Minibinder design against a Bacillales 3-beta hydroxysteroid dehydrogenase/isomerase

Target sequence: MKFTIFGASGGTGLQLIDQAINKGHTVKAFARAADRIPFTREGLTVVEGNVFSEEDVGSAVEGQDAVFVALGATARSPSDLCLRGTRSIVNAMRRHKVKRLVVLTGFGTSRESRNQLGIGMRMIVKLVSLITFREFYDKERQDGIVRNSGLDWTIVQPSRLTNEPGKGRYKHGAFTPSMLAKISRDDVARFMIDSVEHARYIKQSSFIHD

Starting binder: GIIEEVKEYLREQGVGPERERFIAGVFRDAFKYIRRENPGASEEELQEMEQQFFELQKEYVEQQLQ

In silico complex, binder last:
Amino acid sequence: MKFTIFGASGGTGLQLIDQAINKGHTVKAFARAADRIPFTREGLTVVEGNVFSEEDVGSAVEGQDAVFVALGATARSPSDLCLRGTRSIVNAMRRHKVKRLVVLTGFGTSRESRNQLGIGMRMIVKLVSLITFREFYDKERQDGIVRNSGLDWTIVQPSRLTNEPGKGRYKHGAFTPSMLAKISRDDVARFMIDSVEHARYIKQSSFIHD
Amino acid sequence: GIIEEVKEYLREQGVGPERERFIAGVFRDAFKYIRRENPGASEEELQEMEQQFFELQKEYVEQQLQ
């Protein structure tokens, strides 16, 4: 299959590139600067562009089978990066008739997901929302854009992310994870690709944890 | 103790004094809840649970900002 990855230079993005190519897919990796993806591979194209540019995003999604979004705010990014970037991506996907979208959001960034959490995780999410309210709100609005897109979307809500090697096994779905739950970026990427390959979680959200 | 560590962390995140007071209060409520749910735990065990909650909280904040 032909994939485009936004947020490709981030930890999960790099895992998505590696695993997708190892499985025989081709990848367009979208990055603000090409040097943020400091390697070359057969089947990988690095596309330098601005995620707020409709033209750049359109060129990146045209002709592709699925789009992965793993955008994350940095100290230098606008507080509405995830919302505005995702809006551009959704608009371009609709224009170019690309339907499959998999988005990595923040944990508990929708009312539906918060209502599923146990008391301990609800306290964690409340404190995150208070401490990082602009970034949390950005991801909550991103979640809304995806849900209302009309695309074949999947929203992935990881527990605490680690950089450990993936175990190749994890729990996913609507269960309430414990406060101690974790998941490697390796296994998140595996889940995201598997959801496309097996047509799972279309127009659904999923928690993911070990 | 741990509340002073929480306040220092909040200042490092750029939280102003009014928000700091409010958020520190929410942490206190969370720590009280932890203690209430573990009535057989020793003081040392309770302090470890509070610290673990705070460390997990910081990890989720960091993750949200990536």
């Amino acid at each position: 299959m032909k994939f485009t990855i936004f947020g490709a230079s981030g930890g999960t993005g790099l895992q998505l590139i590696d695993q997708a190519i190892n499985k025989g897919h081709t990848v367009k990796a979208f990055a603000r600067a090409a040097d943020r993806i400091p390697f070359t591979r057969e089947g990988l194209t690095v596309v330098e562009g601005n995620v707020f540019s409709e033209e750049d995003v359109g060129s990146a999604v045209e002709g592709q089978d699925a789009v992965f979004v793993a955008l994350g705010a940095t100290a230098r990014s606008p507080s509405d990066l995830c919302l505005r970037g995702t809006r551009s991506i959704v608009n371009a996907m609709r224009r170019h008739k690309v339907k499959r979208l998999v988005v990595l959001t923040g944990f508990g960034t929708s009312r539906e997901s918060r209502n599923q959490l146990g008391i301990g995780m609800r306290m964690i999410v409340k404190l995150v929302s208070l401490i990082t309210f602009r970034e949390f709100y950005d991801k909550e609005r991103q979640d809304g854009i995806v849900r209302n897109s009309g695309l074949d979307w999947t929203i992935v809500q990881p527990s605490r992310l680690t950089n450990e090697p993936g175990k190749g096994r994890y729990k996913h779905g609507a269960f309430t994870p414990s406060m101690l739950a974790k998941i490697s970026r390796d296994d998140v990427a595996r889940f995201m690709i598997d959801s496309v390959e097996h047509a799972r979680y279309i127009k659904q959200s999923s928690f993911i944890h070990d | 103790g741990i509340i002073e560590e929480v306040k220092e962390y909040l200042r490092e995140q750029g939280v102003g004094p009014e928000r700091e007071r409010f958020i520190a209060g929410v942490f206190r409520d969370a720590f009280k809840y932890i203690r209430r749910e573990n009535p057989g735990a020793s003081e040392e065990e309770l302090q470890e649970m509070e610290q673990q909650f705070f460390e997990l909280q910081k990890e989720y904040v960091e993750q949200q900002l990536q």

All structures and binding outcomes here are predictions from modelled interfaces, not measurements.

Trial 1. Y60E and Q64M changed the binder's third helix. Y60 had rested against target F107, M121, I124 and R160 and hydrogen-bonded to the R160 backbone, while Q64 touched target V128, F136 and K139. The mutations severely compromised predicted affinity, and the starting design remained the current lead. No reliable bound arrangement emerged. Replacing an aromatic ring with a charge in largely hydrophobic surroundings was a plausible cause, though the pair could not be separated here.

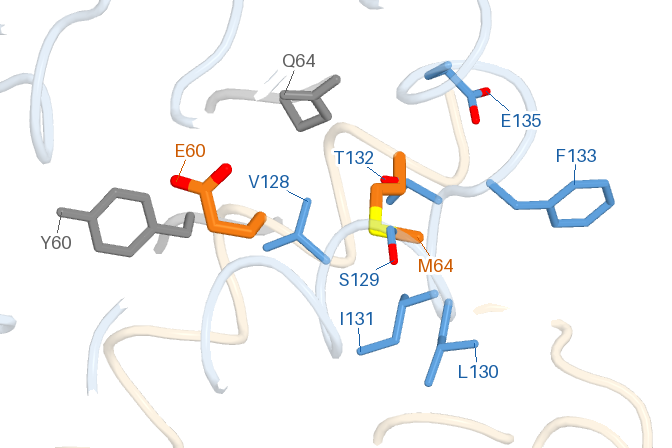
Y60E and Q64M overlaid on the earlier pose near target V128, I131, T132 and E135, with old side chains gray, new ones orange and target residues blue. Only one of the repeated predictions is pictured each time, with dashes for its possible hydrogen bonds; the description keeps to bonds found in a majority of the models.

Trial 2. V26I enlarged a second-helix residue that touched target K126 and L127. The variant showed poorer predicted binding and was dropped. Isoleucine kept L127 but lost K126, suggesting that the extra carbon fitted awkwardly against this target helix.

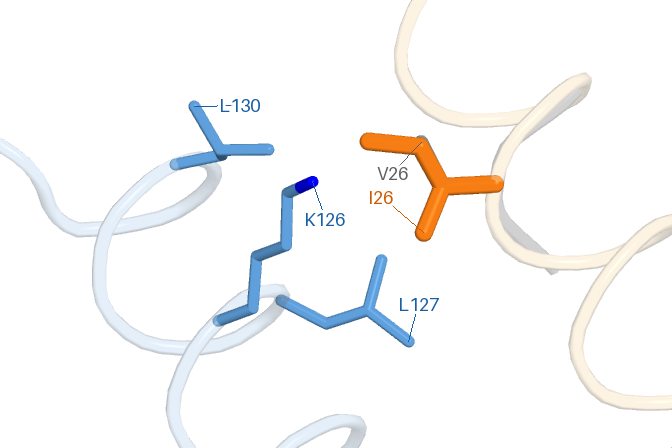
V26I beside target K126, L127 and L130.

Trial 3. Y60K and Q64K placed lysines where the binder had met the target's F107/R160 patch and V128/F136/K139 patch. Together they pushed predicted binding far downward and were discarded. The model found no dependable pose. Lost ring contacts and repulsion from target R160 and K139 could each have contributed.

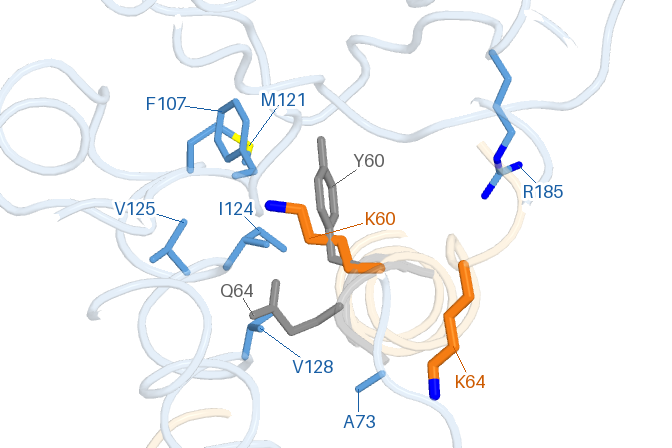
Y60K and Q64K overlaid on the earlier pose near target F107, M121, I124 and V128.

Trial 4. Q64M alone replaced the glutamine lying against target V128, F136 and K139. With it, the binder was predicted to bind much more tightly, and this became the current lead. Methionine kept those neighbors and added target T132 and E135, although binder Q57 lost target I124. A flexible, nonpolar chain probably suited F136 and the carbon portions of the nearby polar residues better than an amide did. This also implicated Y60E in trial 1.

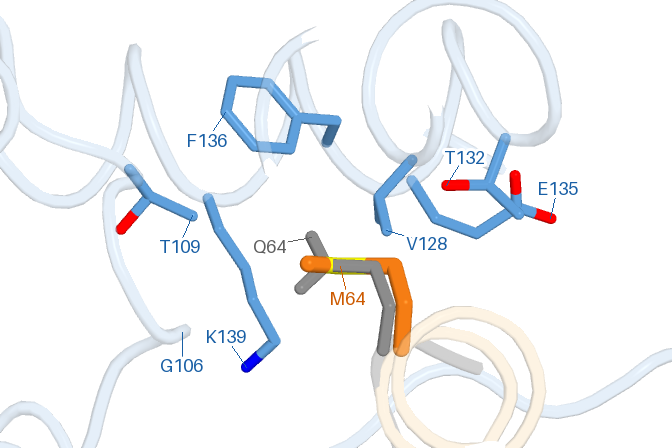
Q64M among target V128, T132, E135, F136 and K139.

Trial 5. P39A altered a binder loop residue with no persistent target contact, and M64Q removed the methionine touching target V128, T132, E135, F136 and K139. Predicted binding went down sharply, so the current lead stood. A39 stayed clear of the target, and Q64 held only V128. Given trial 4, the reversion probably explained much of the loss, though an effect of the loop could not be excluded.

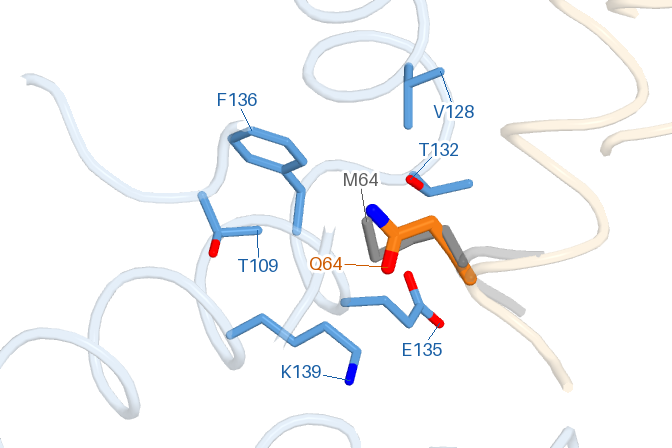
M64Q among target V128, T132, E135, F136 and K139.

Trial 6. Q63F replaced a third-helix glutamine that touched target R160 and L161 and hydrogen-bonded to the backbone of S159 and L161. Predicted binding worsened, and Q63 was retained. Phenylalanine touched only L161, and binder E59 lost close contact with target R160. Binder Y60 gained a hydrogen bond to the target M179 backbone, but that apparently did not make up for the bonds a phenyl ring could not form.

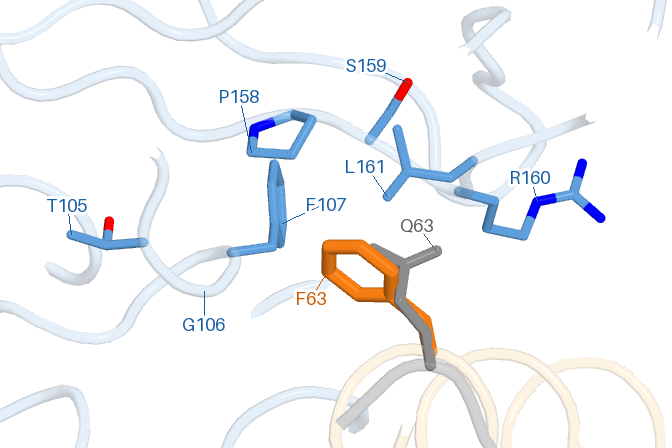
Q63F beside target S159, R160 and L161.

Trial 7. Q57V and V61S changed third-helix residues that touched target L127 and target V128, I131 and T132, respectively. The mutations boosted predicted affinity and joined M64 in the current lead. V57 reached both I124 and L127, while S61 only grazed its predecessor's partners. Binder M64 traded target V128 for T109. Valine plausibly matched the aliphatic target surface better than glutamine, and the smaller serine may have let the helix settle, but neither was tested alone.

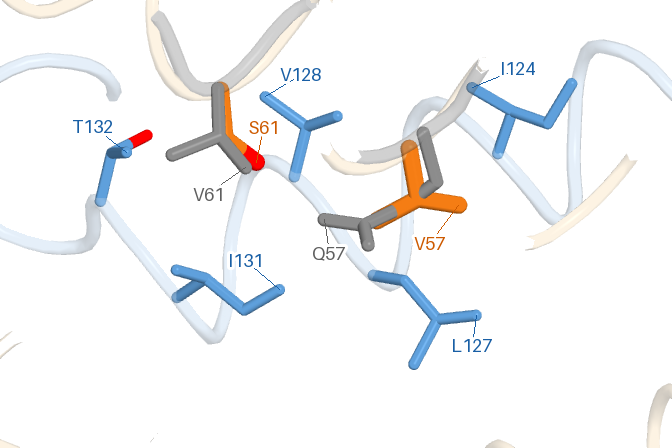
Q57V and V61S facing target I124, L127, V128, I131 and T132.

Trial 8. L65F enlarged a residue at the end of the third helix that touched target T132 and E135. The variant showed essentially unchanged predicted binding and was not kept. The ring touched only E135, which binder M64 no longer reached. Extra bulk seemed to offer little at this polar edge.

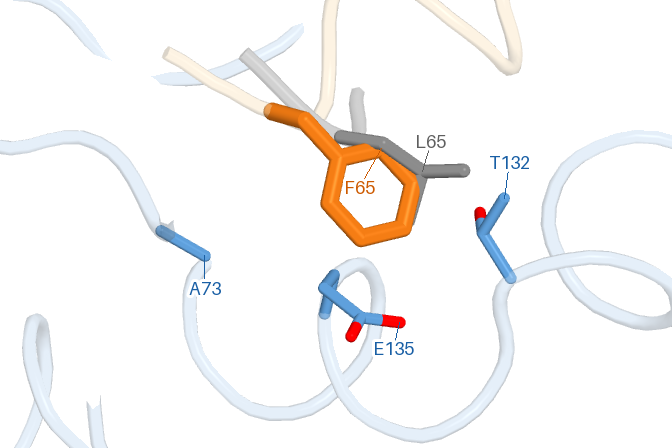
L65F near target A73, T132 and E135.

Trial 9. Y60H replaced the tyrosine that contacted target F107, M121, S159 and R160, and Q66H replaced the binder's last residue, which hydrogen-bonded to target R185. The pair pushed predicted binding downward and was set aside. H60 touched F107, I124 and R160 but lacked tyrosine's bond to the R160 backbone. H66 lost R185 and merely brushed target G72 and A73. Either missing hydrogen bond could have mattered.

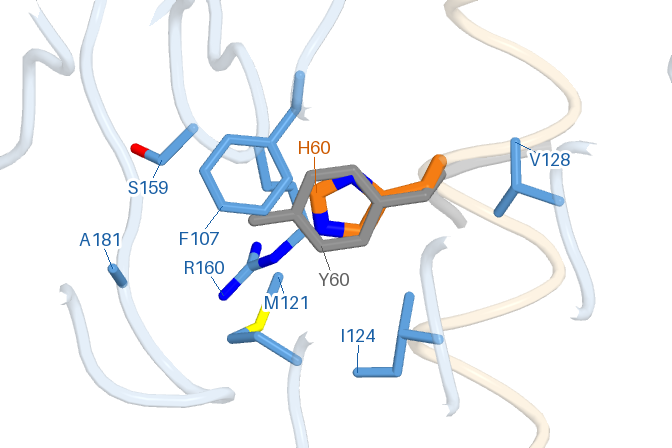
Y60H among target F107, M121, I124 and R160.

Trial 10. L10E changed a first-helix leucine touching target I131, while Q63F again removed the amide bonded to the target S159 and L161 backbone. The resulting binder was predicted to bind far more loosely, and neither mutation was kept. E10 had no lasting target contact. F63 touched target G106, P158 and L161 without hydrogen bonding, and binder Y60 switched its backbone bond from target R160 to M179. The drop exceeded that in trial 6, hinting at an added cost from charging position 10, although the current lead had also changed since then.

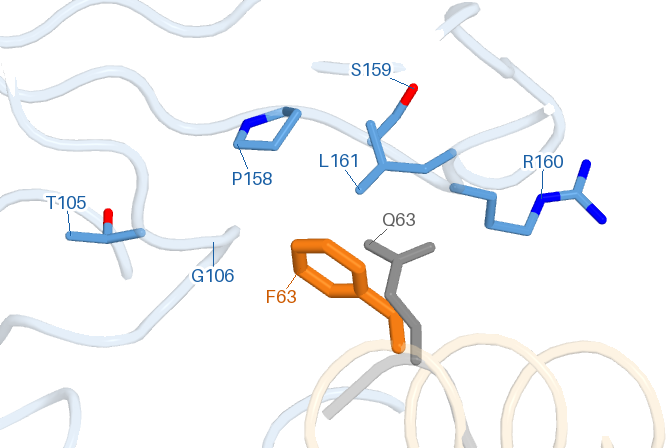
Q63F near target G106, P158, S159 and L161.

Trial 11. Q52T shortened a third-helix residue that only skimmed target L180. Predicted binding stayed put, and so did the current lead. Threonine made equally faint contact, consistent with a peripheral position.

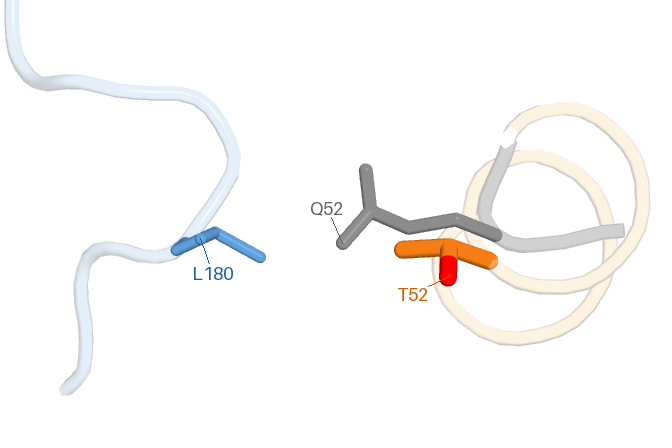
Q52T beside target L180.

Trial 12. L56F enlarged a third-helix residue lying against target I124, R160 and M179. Predicted binding held, and L56 was retained. The ring added target F107 and M121, while binder Y60 lost M121 and S159 but gained V128 and a bond to the F107 backbone. The neighboring rings may have redistributed the same surface between them with no net benefit.

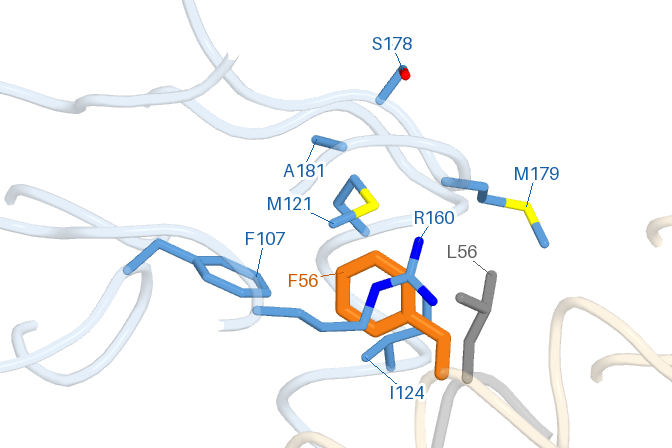
L56F among target F107, M121, I124, R160 and M179.

Trial 13. Y60E alone removed the ring contacting target F107, M121, S159 and R160, along with its bond to the R160 backbone. The mutation compromised predicted affinity and was dropped. Glutamate made only glancing contact with target I124, V128 and R160. Despite the opposite charge nearby, it seemed unable to replace tyrosine's reach and nonpolar surface.

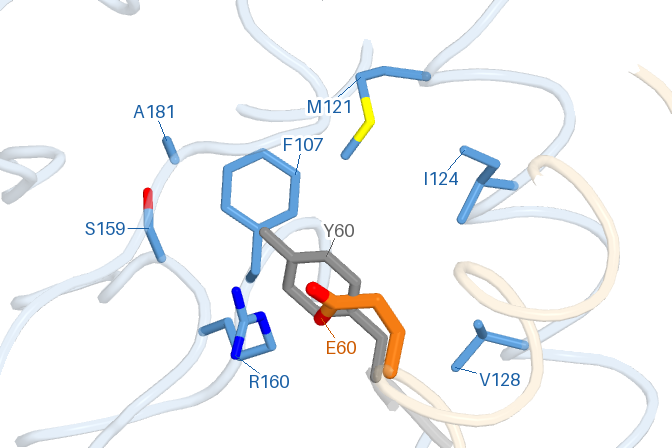
Y60E near target F107, M121, I124, V128 and R160.

Trial 14. Y33R changed a second-helix residue touching target I119 and M123, and Q52E changed the one skimming target L180. The variant showed about the same predicted binding and was not carried forward. R33 kept only I119, and E52 made no sustained contact. Both positions probably lay close enough to solvent to tolerate charge.

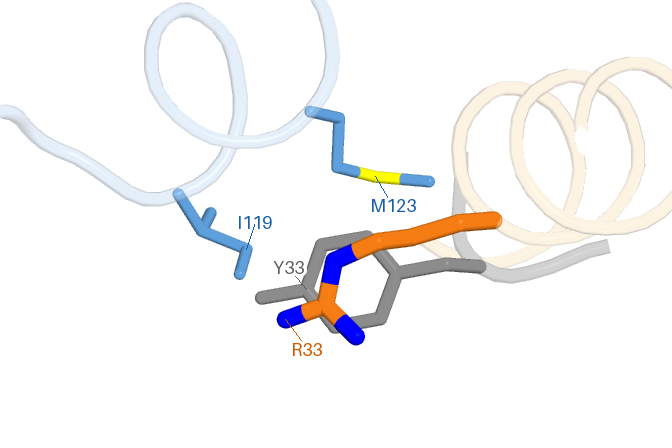
Y33R beside target I119 and M123.

Trial 15. Q52W put a large ring in place of the glutamine that lightly touched target L180. It left predicted binding roughly level, and the current lead stood. Tryptophan settled against target M179 and L180, but, as with threonine and glutamate, what this position touched seemed to matter little.

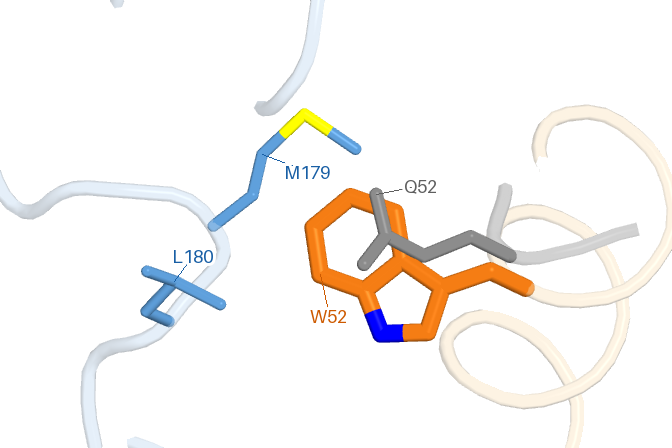
Q52W beside target M179 and L180.

Trial 16. I23E changed a second-helix residue touching target L130 and I131, while L56V shortened the one against target I124, R160 and M179. The binder was predicted to bind much as before, and neither mutation was adopted. E23 kept only L130, whereas V56 kept all of leucine's partners. New contacts from binder F53 to target M179 and binder Y60 to target V128 may have offset the loss.

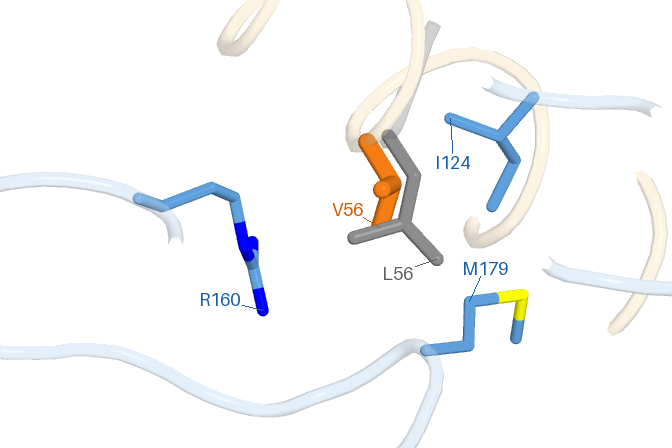
L56V among target I124, R160 and M179.

The best design overall came from trial 7. It carried Q57V, V61S and Q64M, had a confidently modelled interface, and was predicted to bind far better than the start.

Final binder: GIIEEVKEYLREQGVGPERERFIAGVFRDAFKYIRRENPGASEEELQEMEQQFFELVKEYSEQMLQ

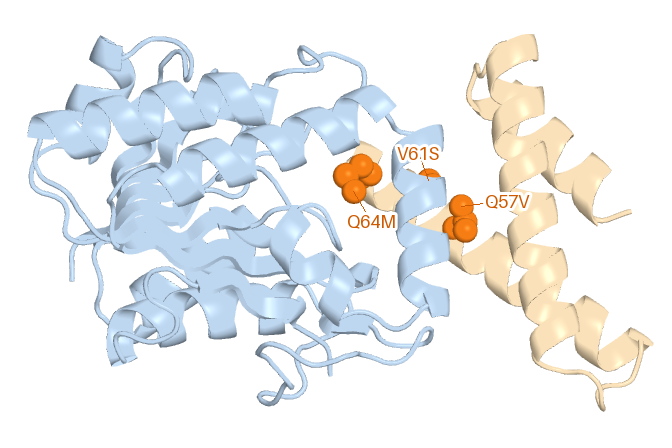
The final complex, with the target pale blue, the binder pale orange and the mutated side chains as orange spheres.

The predictions favored a binder that covered the target's hydrophobic stretch from M123 to I131 and hydrogen-bonded to its backbone from S159 to L161. The clearest gain was a flexible, nonpolar methionine at binder position 64, against target T132, E135, F136 and K139. Tyrosine at 60 supplied both a ring and a backbone bond, and glutamine at 63 supplied an amide for the neighboring backbone. Valine at 57 with a small serine at 61 was favored as a pair, and valine was preferred to isoleucine at 26.

Binder L10 and Q66 were changed only alongside other mutations, so keeping them was the cautious choice. Binder R19, F22, F27, F53 and E59, the last forming a salt bridge with target R160, lined the interface but went untested. Positions 52, 56 and 65 accepted substitutions without predicted gain, as did 23 and 33 in paired trials. The predictions argued against charge at 60, a phenyl ring at 63, a return to glutamine at 64, and adding bulk simply to touch more of the target.